The target is PTS sugar transporter subunit IIA from unclassified Catenovulum.

Target sequence: MPISISQTIKSKVTNQPTQFKLSVMAPCNAKLQTLESHPLELVQAGILGPGVCFEPLGSQIFSPISGEVVYLPETCHQIRIKHPSGVLIHIEFGINTQTLMAHSFKRYVKANEVVKRGYLLFDYNLPLLNQRLDSTMSFMGIANLTENYQFSAFYHSVKAKQDVAFVIQTKV

Starting minibinder sequence: MESIEELFKKLDKIFKELEEYVESSKFSGSKINEIANEILDIMDELYVKAKKEGKAENFDKKEYEEILKKLFKKAQK

Here is the predicted structure of the unmutated complex.
Amino acid sequence: MPISISQTIKSKVTNQPTQFKLSVMAPCNAKLQTLESHPLELVQAGILGPGVCFEPLGSQIFSPISGEVVYLPETCHQIRIKHPSGVLIHIEFGINTQTLMAHSFKRYVKANEVVKRGYLLFDYNLPLLNQRLDSTMSFMGIANLTENYQFSAFYHSVKAKQDVAFVIQTKV
Amino acid sequence: MESIEELFKKLDKIFKELEEYVESSKFSGSKINEIANEILDIMDELYVKAKKEGKAENFDKKEYEEILKKLFKKAQK
């Protein structure tokens, strides 16, 4: 007898849309640019997902979201942070930066560590990177954005820990 | 822990899986993005290991990046 009521309640709960909005903060001082500004066609083509590009104007990278550091190679040229919602933020720092083998990088986090938004992840010698690399053009984006969510970016000068780089939210 | 040869085999296997996935009539862009990131992770591990073993000059990252770009363009059709 109560099966009909239970099915109705479950159907009503499962049909309610999940509302979600996540602001992803600027990880460093920079001018945010579209993917077309990146020298690599890989990034331009959206192979790494939607996101923003930037040349760092500061020597420190701060966490753009609260979450778990799920990937941080010893070369420090990449970091991936997983938000509790499941959103996976990827930062590709510079171009061919792994060839430096982390020279001048100082790490403040380890893989599998939980961090709060704005936490210092690592720093580096920016003048040295500019000297050694052909480009410091970096990318920050969403590795796993599904069609249920939309991406909205702000392409202007940003300050680390203060300004939003982009927003991920439930489609209407 | 994995040898350079094992990493190359793993990379080859993932590229084959991506090619088959892209050729399917039902694939998602987010899944392709995730696979692309896994490929880049393996390439990073391979570079680091080759560098430590003095074999880094035998690894050409650009060749793999071109293959990935071709597969992604195919997937957009």

All structures and binding effects here are computational predictions, with no experimental measurements behind them.

Would you expect N37Y to loosen this binder's hold on the target?

Prediction: No, it tightens it greatly. In the binder's second helix, N37 only grazes the target's L48, R80, H90 and A143. Tyrosine packs against all four and hydrogen bonds to the L48 backbone. A large ring with a polar tip appears to suit this partly polar patch, outweighing a lost contact between binder E34 and target N144. This variant becomes the baseline.

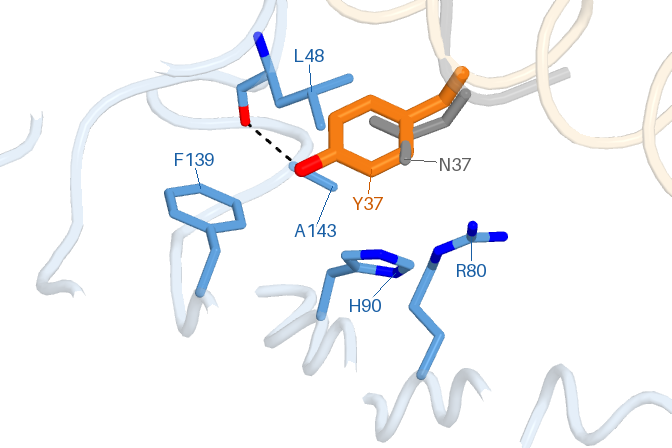
N37Y beside target L48, R80, H90, F139 and A143, with the old side chain gray, the new one orange and target residues blue. Dashes in these pictures mark polar contacts in a single prediction; the text goes by what most predictions agree on, which may be fewer bonds.

Does the K51M variant still hold onto the target as well as before?

Prediction: Yes, and even better. Farther along the second helix, K51 touches only target M101, whereas methionine also packs against Q98 and T99. Nearby, binder D44 gains a hydrogen bond to Q98, and binder V48 gains contact with T75 and Q98, though a few contacts lapse elsewhere. An uncharged, greasy side chain probably settles more easily against this surface. K51M joins the baseline.

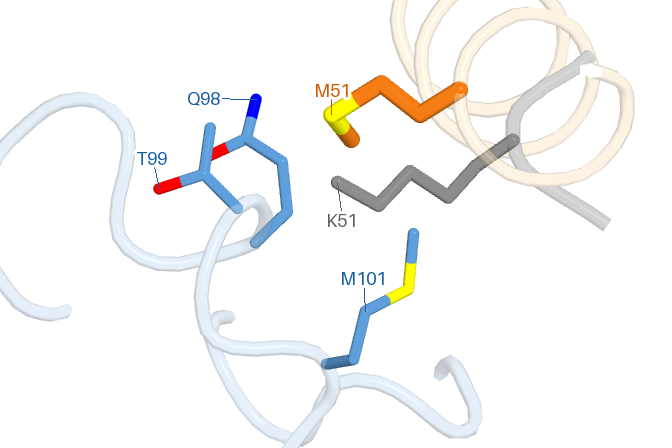
K51M with target Q98, T99 and M101.

Do E65D and K73R together weaken or strengthen the binder's grip?

Prediction: They weaken it sharply. Both lie in the third helix. E65 rests against target L42, a contact the shorter aspartate loses. R73 forms a salt bridge with target E41 where lysine had no steady partner, but the binder shifts and its N33 loses a hydrogen bond to the target's G46 backbone. A new salt bridge evidently guarantees little, although neither substitution can be blamed alone. The baseline stays.

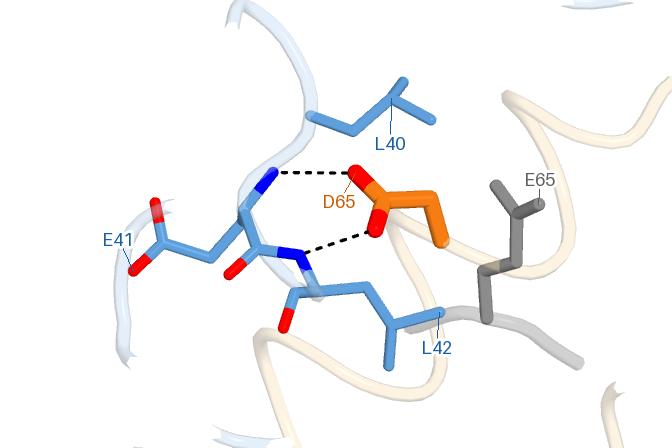
E65D near target L40, E41 and L42.

What is your verdict on L40K: a help, a hindrance, or neither for binding?

Prediction: A hindrance. Binder L40, in the second helix, lightly brushes the target's hydrophobic L42, I47 and L48. Lysine packs against L48, hydrogen bonds to Q78 and forms a salt bridge with E92, but also approaches the positive R80. Repulsion and the cost of partly burying a charge may outweigh the new bonds. Leucine is kept.

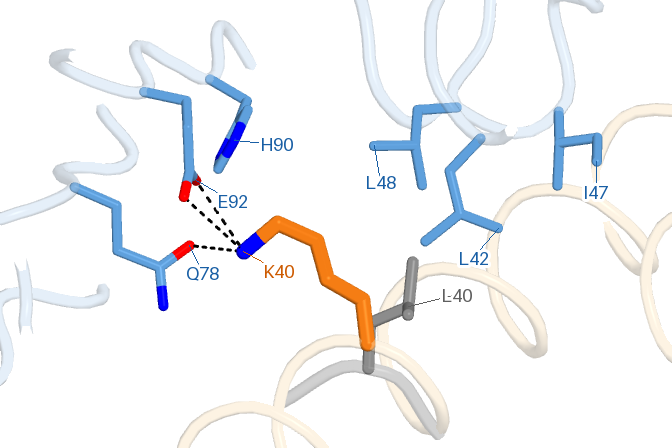
L40K among target L42, I47, L48, Q78, H90 and E92.

Suppose E2L is introduced. What happens to binding?

Prediction: Binding stays about the same. Position 2 lies in a loop at the start of the binder, where neither glutamate nor leucine has a steady target contact, so the added hydrophobic surface has no apparent partner. The substitution is not carried forward.

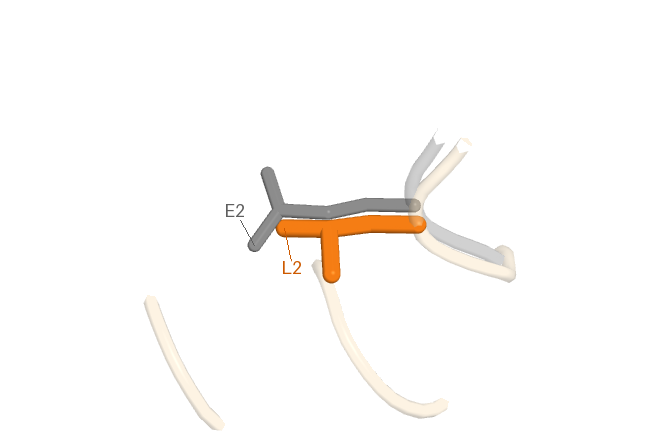
E2L, with no target residue close enough to show.

What happens to binding if we go with K69D?

Prediction: It gets much weaker. From the third helix, K69 packs against target E41 and L42 and forms a salt bridge with E41. Aspartate still touches E41 but loses L42 and sets one negative charge against another. Turning attraction into repulsion is the likely cause, and lysine stays.

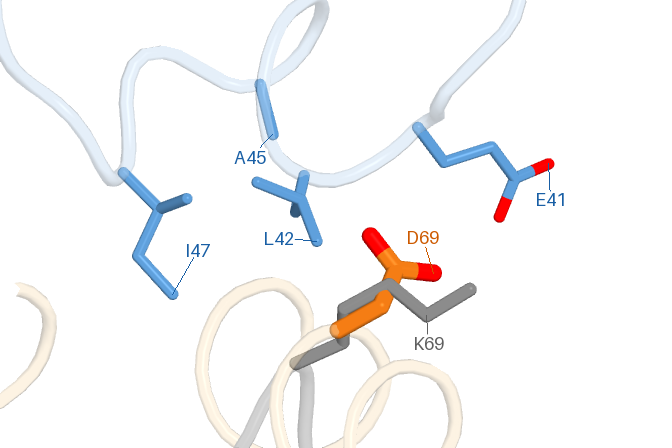
K69D facing target E41, L42, A45 and I47.

Would you expect I32S with K61A to loosen the hold?

Prediction: Yes, it loosens considerably. K61, in the third helix, hydrogen bonds to target N96, which alanine's side chain cannot do. Position 32, in the second helix, has no steady target contact either way, but serine could support the binder's fold less well than isoleucine. Either change might be responsible, and both are discarded.

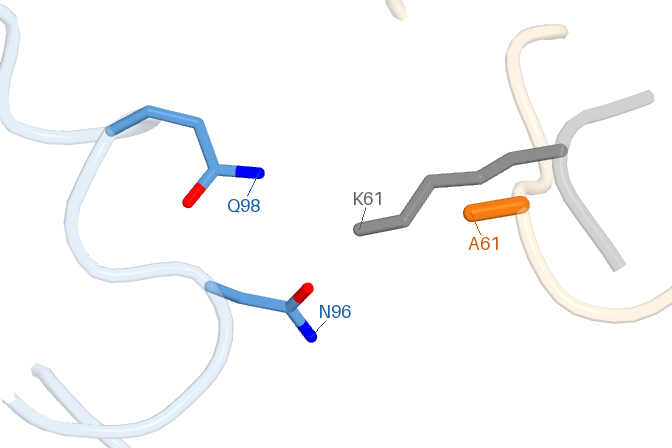
K61A with target N96 and Q98.

Does the D41Y variant hold on as well as the baseline?

Prediction: No, it holds far less well. Binder D41, midway along the second helix, packs against Y71 and forms a salt bridge with R80, both on target strands. Tyrosine preserves the Y71 contact but has no charge to pair with R80, which probably accounts for the decline. D41 remains.

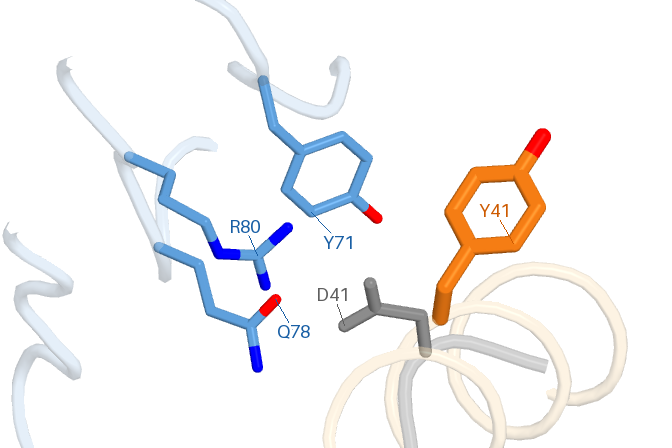
D41Y alongside target Y71, Q78 and R80.

Does D41W weaken or strengthen the grip?

Prediction: It weakens it severely. Tryptophan likewise touches target Y71 and gives up the salt bridge, and binder Y37 also loses its packing against R80. Together, the two aromatic variants suggest that a small acidic side chain matters more here than a broad ring. Aspartate is retained.

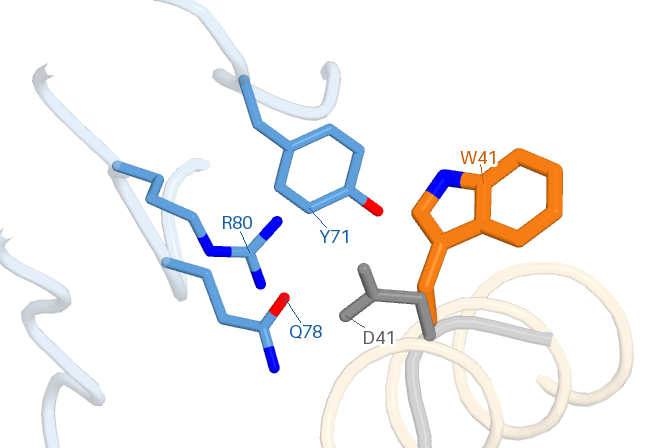
D41W alongside target Y71, Q78 and R80.

Are M51Y and F72Y together a help, a hindrance, or neither for binding?

Prediction: A hindrance. Y51 keeps target M101 but loses methionine's contacts with Q98 and T99. In the third helix, Y72 packs against the target's G46 and I47 as phenylalanine does, and adds a hydrogen bond to the G46 backbone. The rigid ring at 51 may fit poorly, but the pair does not separate the two effects. The baseline is unchanged.

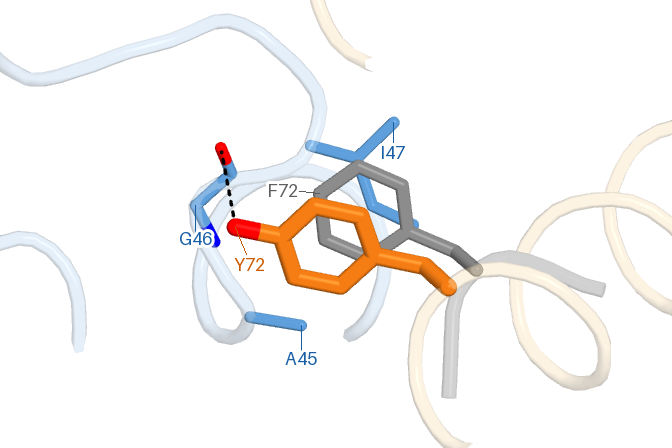
F72Y next to target A45, G46 and I47.

Suppose E65V and Q76V are introduced together. What happens to binding?

Prediction: Binding decreases. In the third helix, V65 loses glutamate's packing against target L42, and V76 loses glutamine's faint contact with A45. Valine is short and branches close to the backbone, so reduced reach or a less stable helix could contribute. Neither substitution is kept.

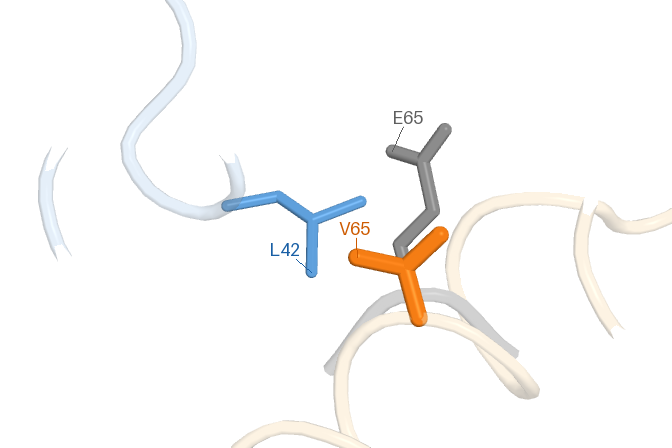
E65V near target L42.

What happens to binding if we go with Y47H?

Prediction: It gets weaker. Binder Y47, in the second helix, lies against target Q98 and T99. Histidine trades that packing for a hydrogen bond to Q98, and binder K61 loses its bond to target N96. Covering this surface with the larger ring seems more valuable than the new polar link, so tyrosine stays.

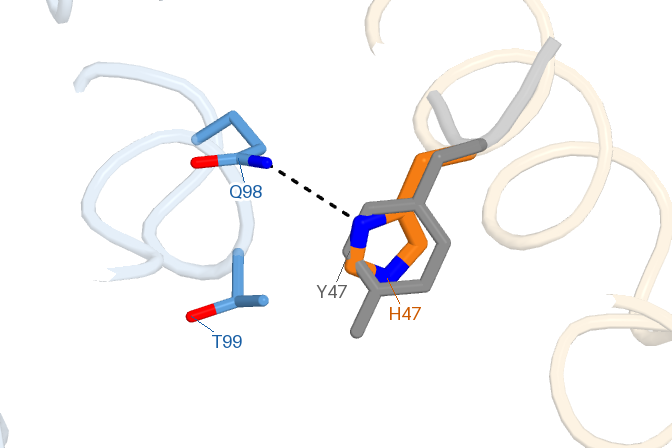
Y47H with target Q98 and T99.

Would you expect L11I with M43I to loosen the hold?

Prediction: Yes, it loosens. These positions, in the first and second helices, have no steady target contact before or after, so direct contacts do not explain the result. Altered packing within the binder is possible, since its V48 leaves target T75, Q98 and M101 for E74. The pair is set aside.

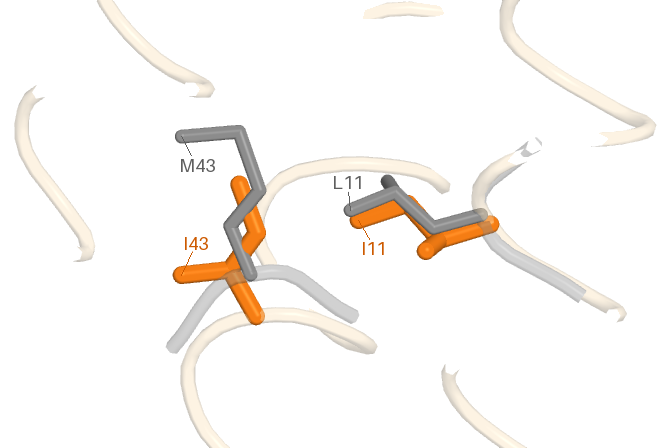
L11I and M43I, with no target residue near enough to be drawn.

Does the F72L variant still hold on as well as before?

Prediction: Yes, about as well. F72 packs against target G46 and I47, while leucine, with the binder in a shifted position, meets E41 and L42. Another hydrophobic side chain can apparently find an alternative seat. Binder D44 and V48 lose their Q98 contacts, so those links do not seem indispensable. With no clear gain, the baseline keeps F72.

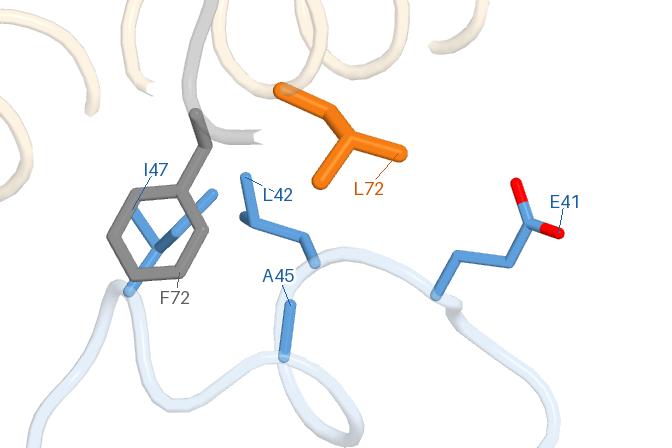
F72L, with the old binder laid onto the new pose, near target E41, L42, A45 and I47.

Does F72N weaken or strengthen the grip?

Prediction: It weakens it greatly. Asparagine keeps phenylalanine's contact with target I47 but loses G46. Since leucine is tolerated, the likely problem is a small polar group where hydrophobic bulk is needed, rather than the missing ring itself. Phenylalanine remains.

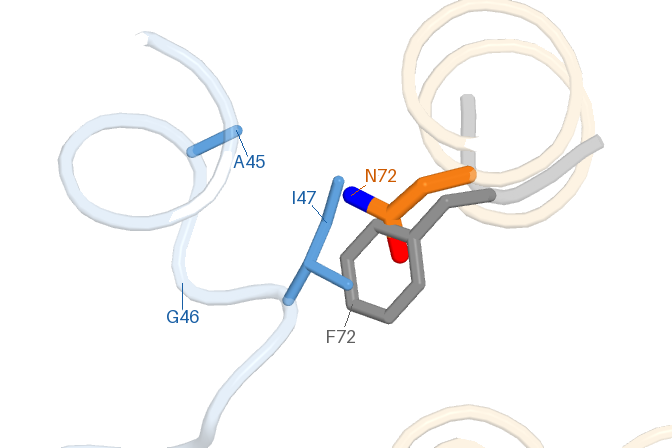
F72N next to target A45, G46 and I47.

What is your verdict on N33R with E63A: a help, a hindrance, or neither for binding?

Prediction: A help. Early in the second helix, N33 hydrogen bonds to the backbone of target G46 and I47. Arginine keeps the G46 bond and gives up the other, while its longer side chain packs against G49 and A143. Position 63, in the third helix, has no steady target contact either way. The added packing is a plausible explanation, but an indirect contribution from E63A cannot be excluded. Both enter the baseline.

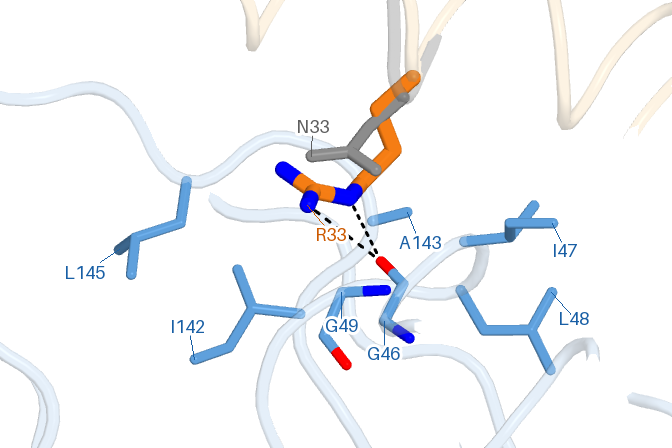
N33R among target G46, I47, L48, G49, I142, A143 and L145.

Suppose M51L and E65Q are introduced together. What happens to binding?

Prediction: Binding stays roughly where it is. L51 keeps methionine's contacts with target T99 and M101, though not Q98, and Q65 packs against target L42 as glutamate does. This suggests that aliphatic character matters at 51, and reach more than charge at 65, although the two effects could offset each other. The baseline stands.

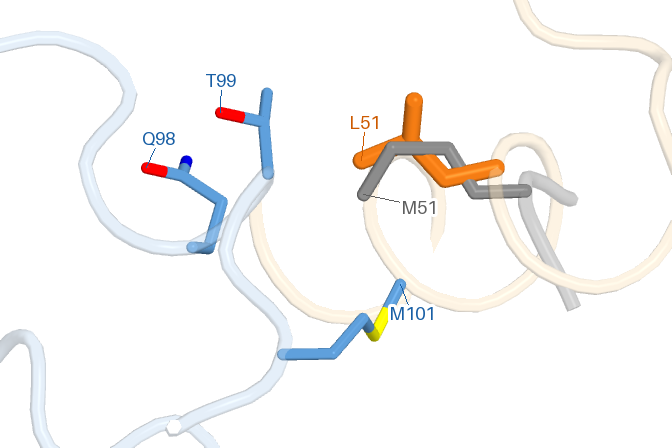
M51L with target Q98, T99 and M101.

The best design overall carries N33R, N37Y, K51M and E63A. It has a confidently modelled interface and is predicted to bind far better than the starting design.

Final sequence: MESIEELFKKLDKIFKELEEYVESSKFSGSKIREIAYEILDIMDELYVKAMKEGKAENFDKKAYEEILKKLFKKAQK

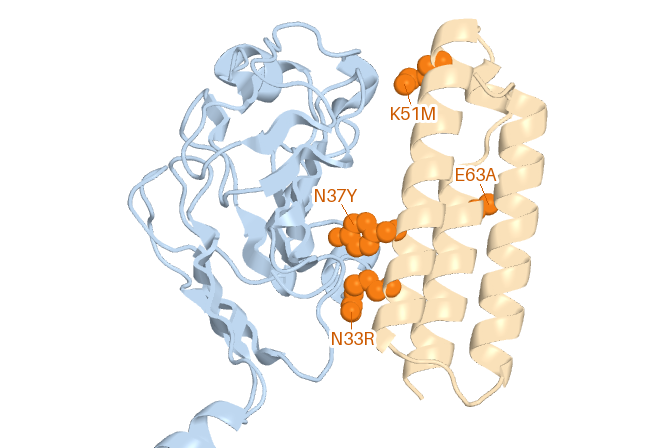
The final complex, with the target pale blue, the binder pale orange and side chains that differ from the start as orange spheres.

For this target, the predictions favor an interface carried by the binder's second and third helices. On the second, they favor tyrosine at 37 against target L48, R80, H90 and A143, aspartate at 41 paired with R80, and tyrosine at 47 over Q98 and T99. Position 51 suits methionine, or possibly leucine, against T99 and M101. Arginine at 33, reaching the target's G46 loop, is favored in combination with A63.

On the third helix, the predictions favor lysine at 69 opposite target E41 and a sizeable hydrophobic residue, phenylalanine or leucine, at 72. Evidence from paired substitutions also supports keeping K61 for target N96 and a side chain at 65 long enough to reach L42.

They disfavor lysine at 40, large aromatics at 41, histidine at 47, aspartate at 69 and asparagine at 72. An added hydrogen bond or salt bridge does not reliably make up for lost packing, and even substitutions that never touch the target can weaken predicted binding.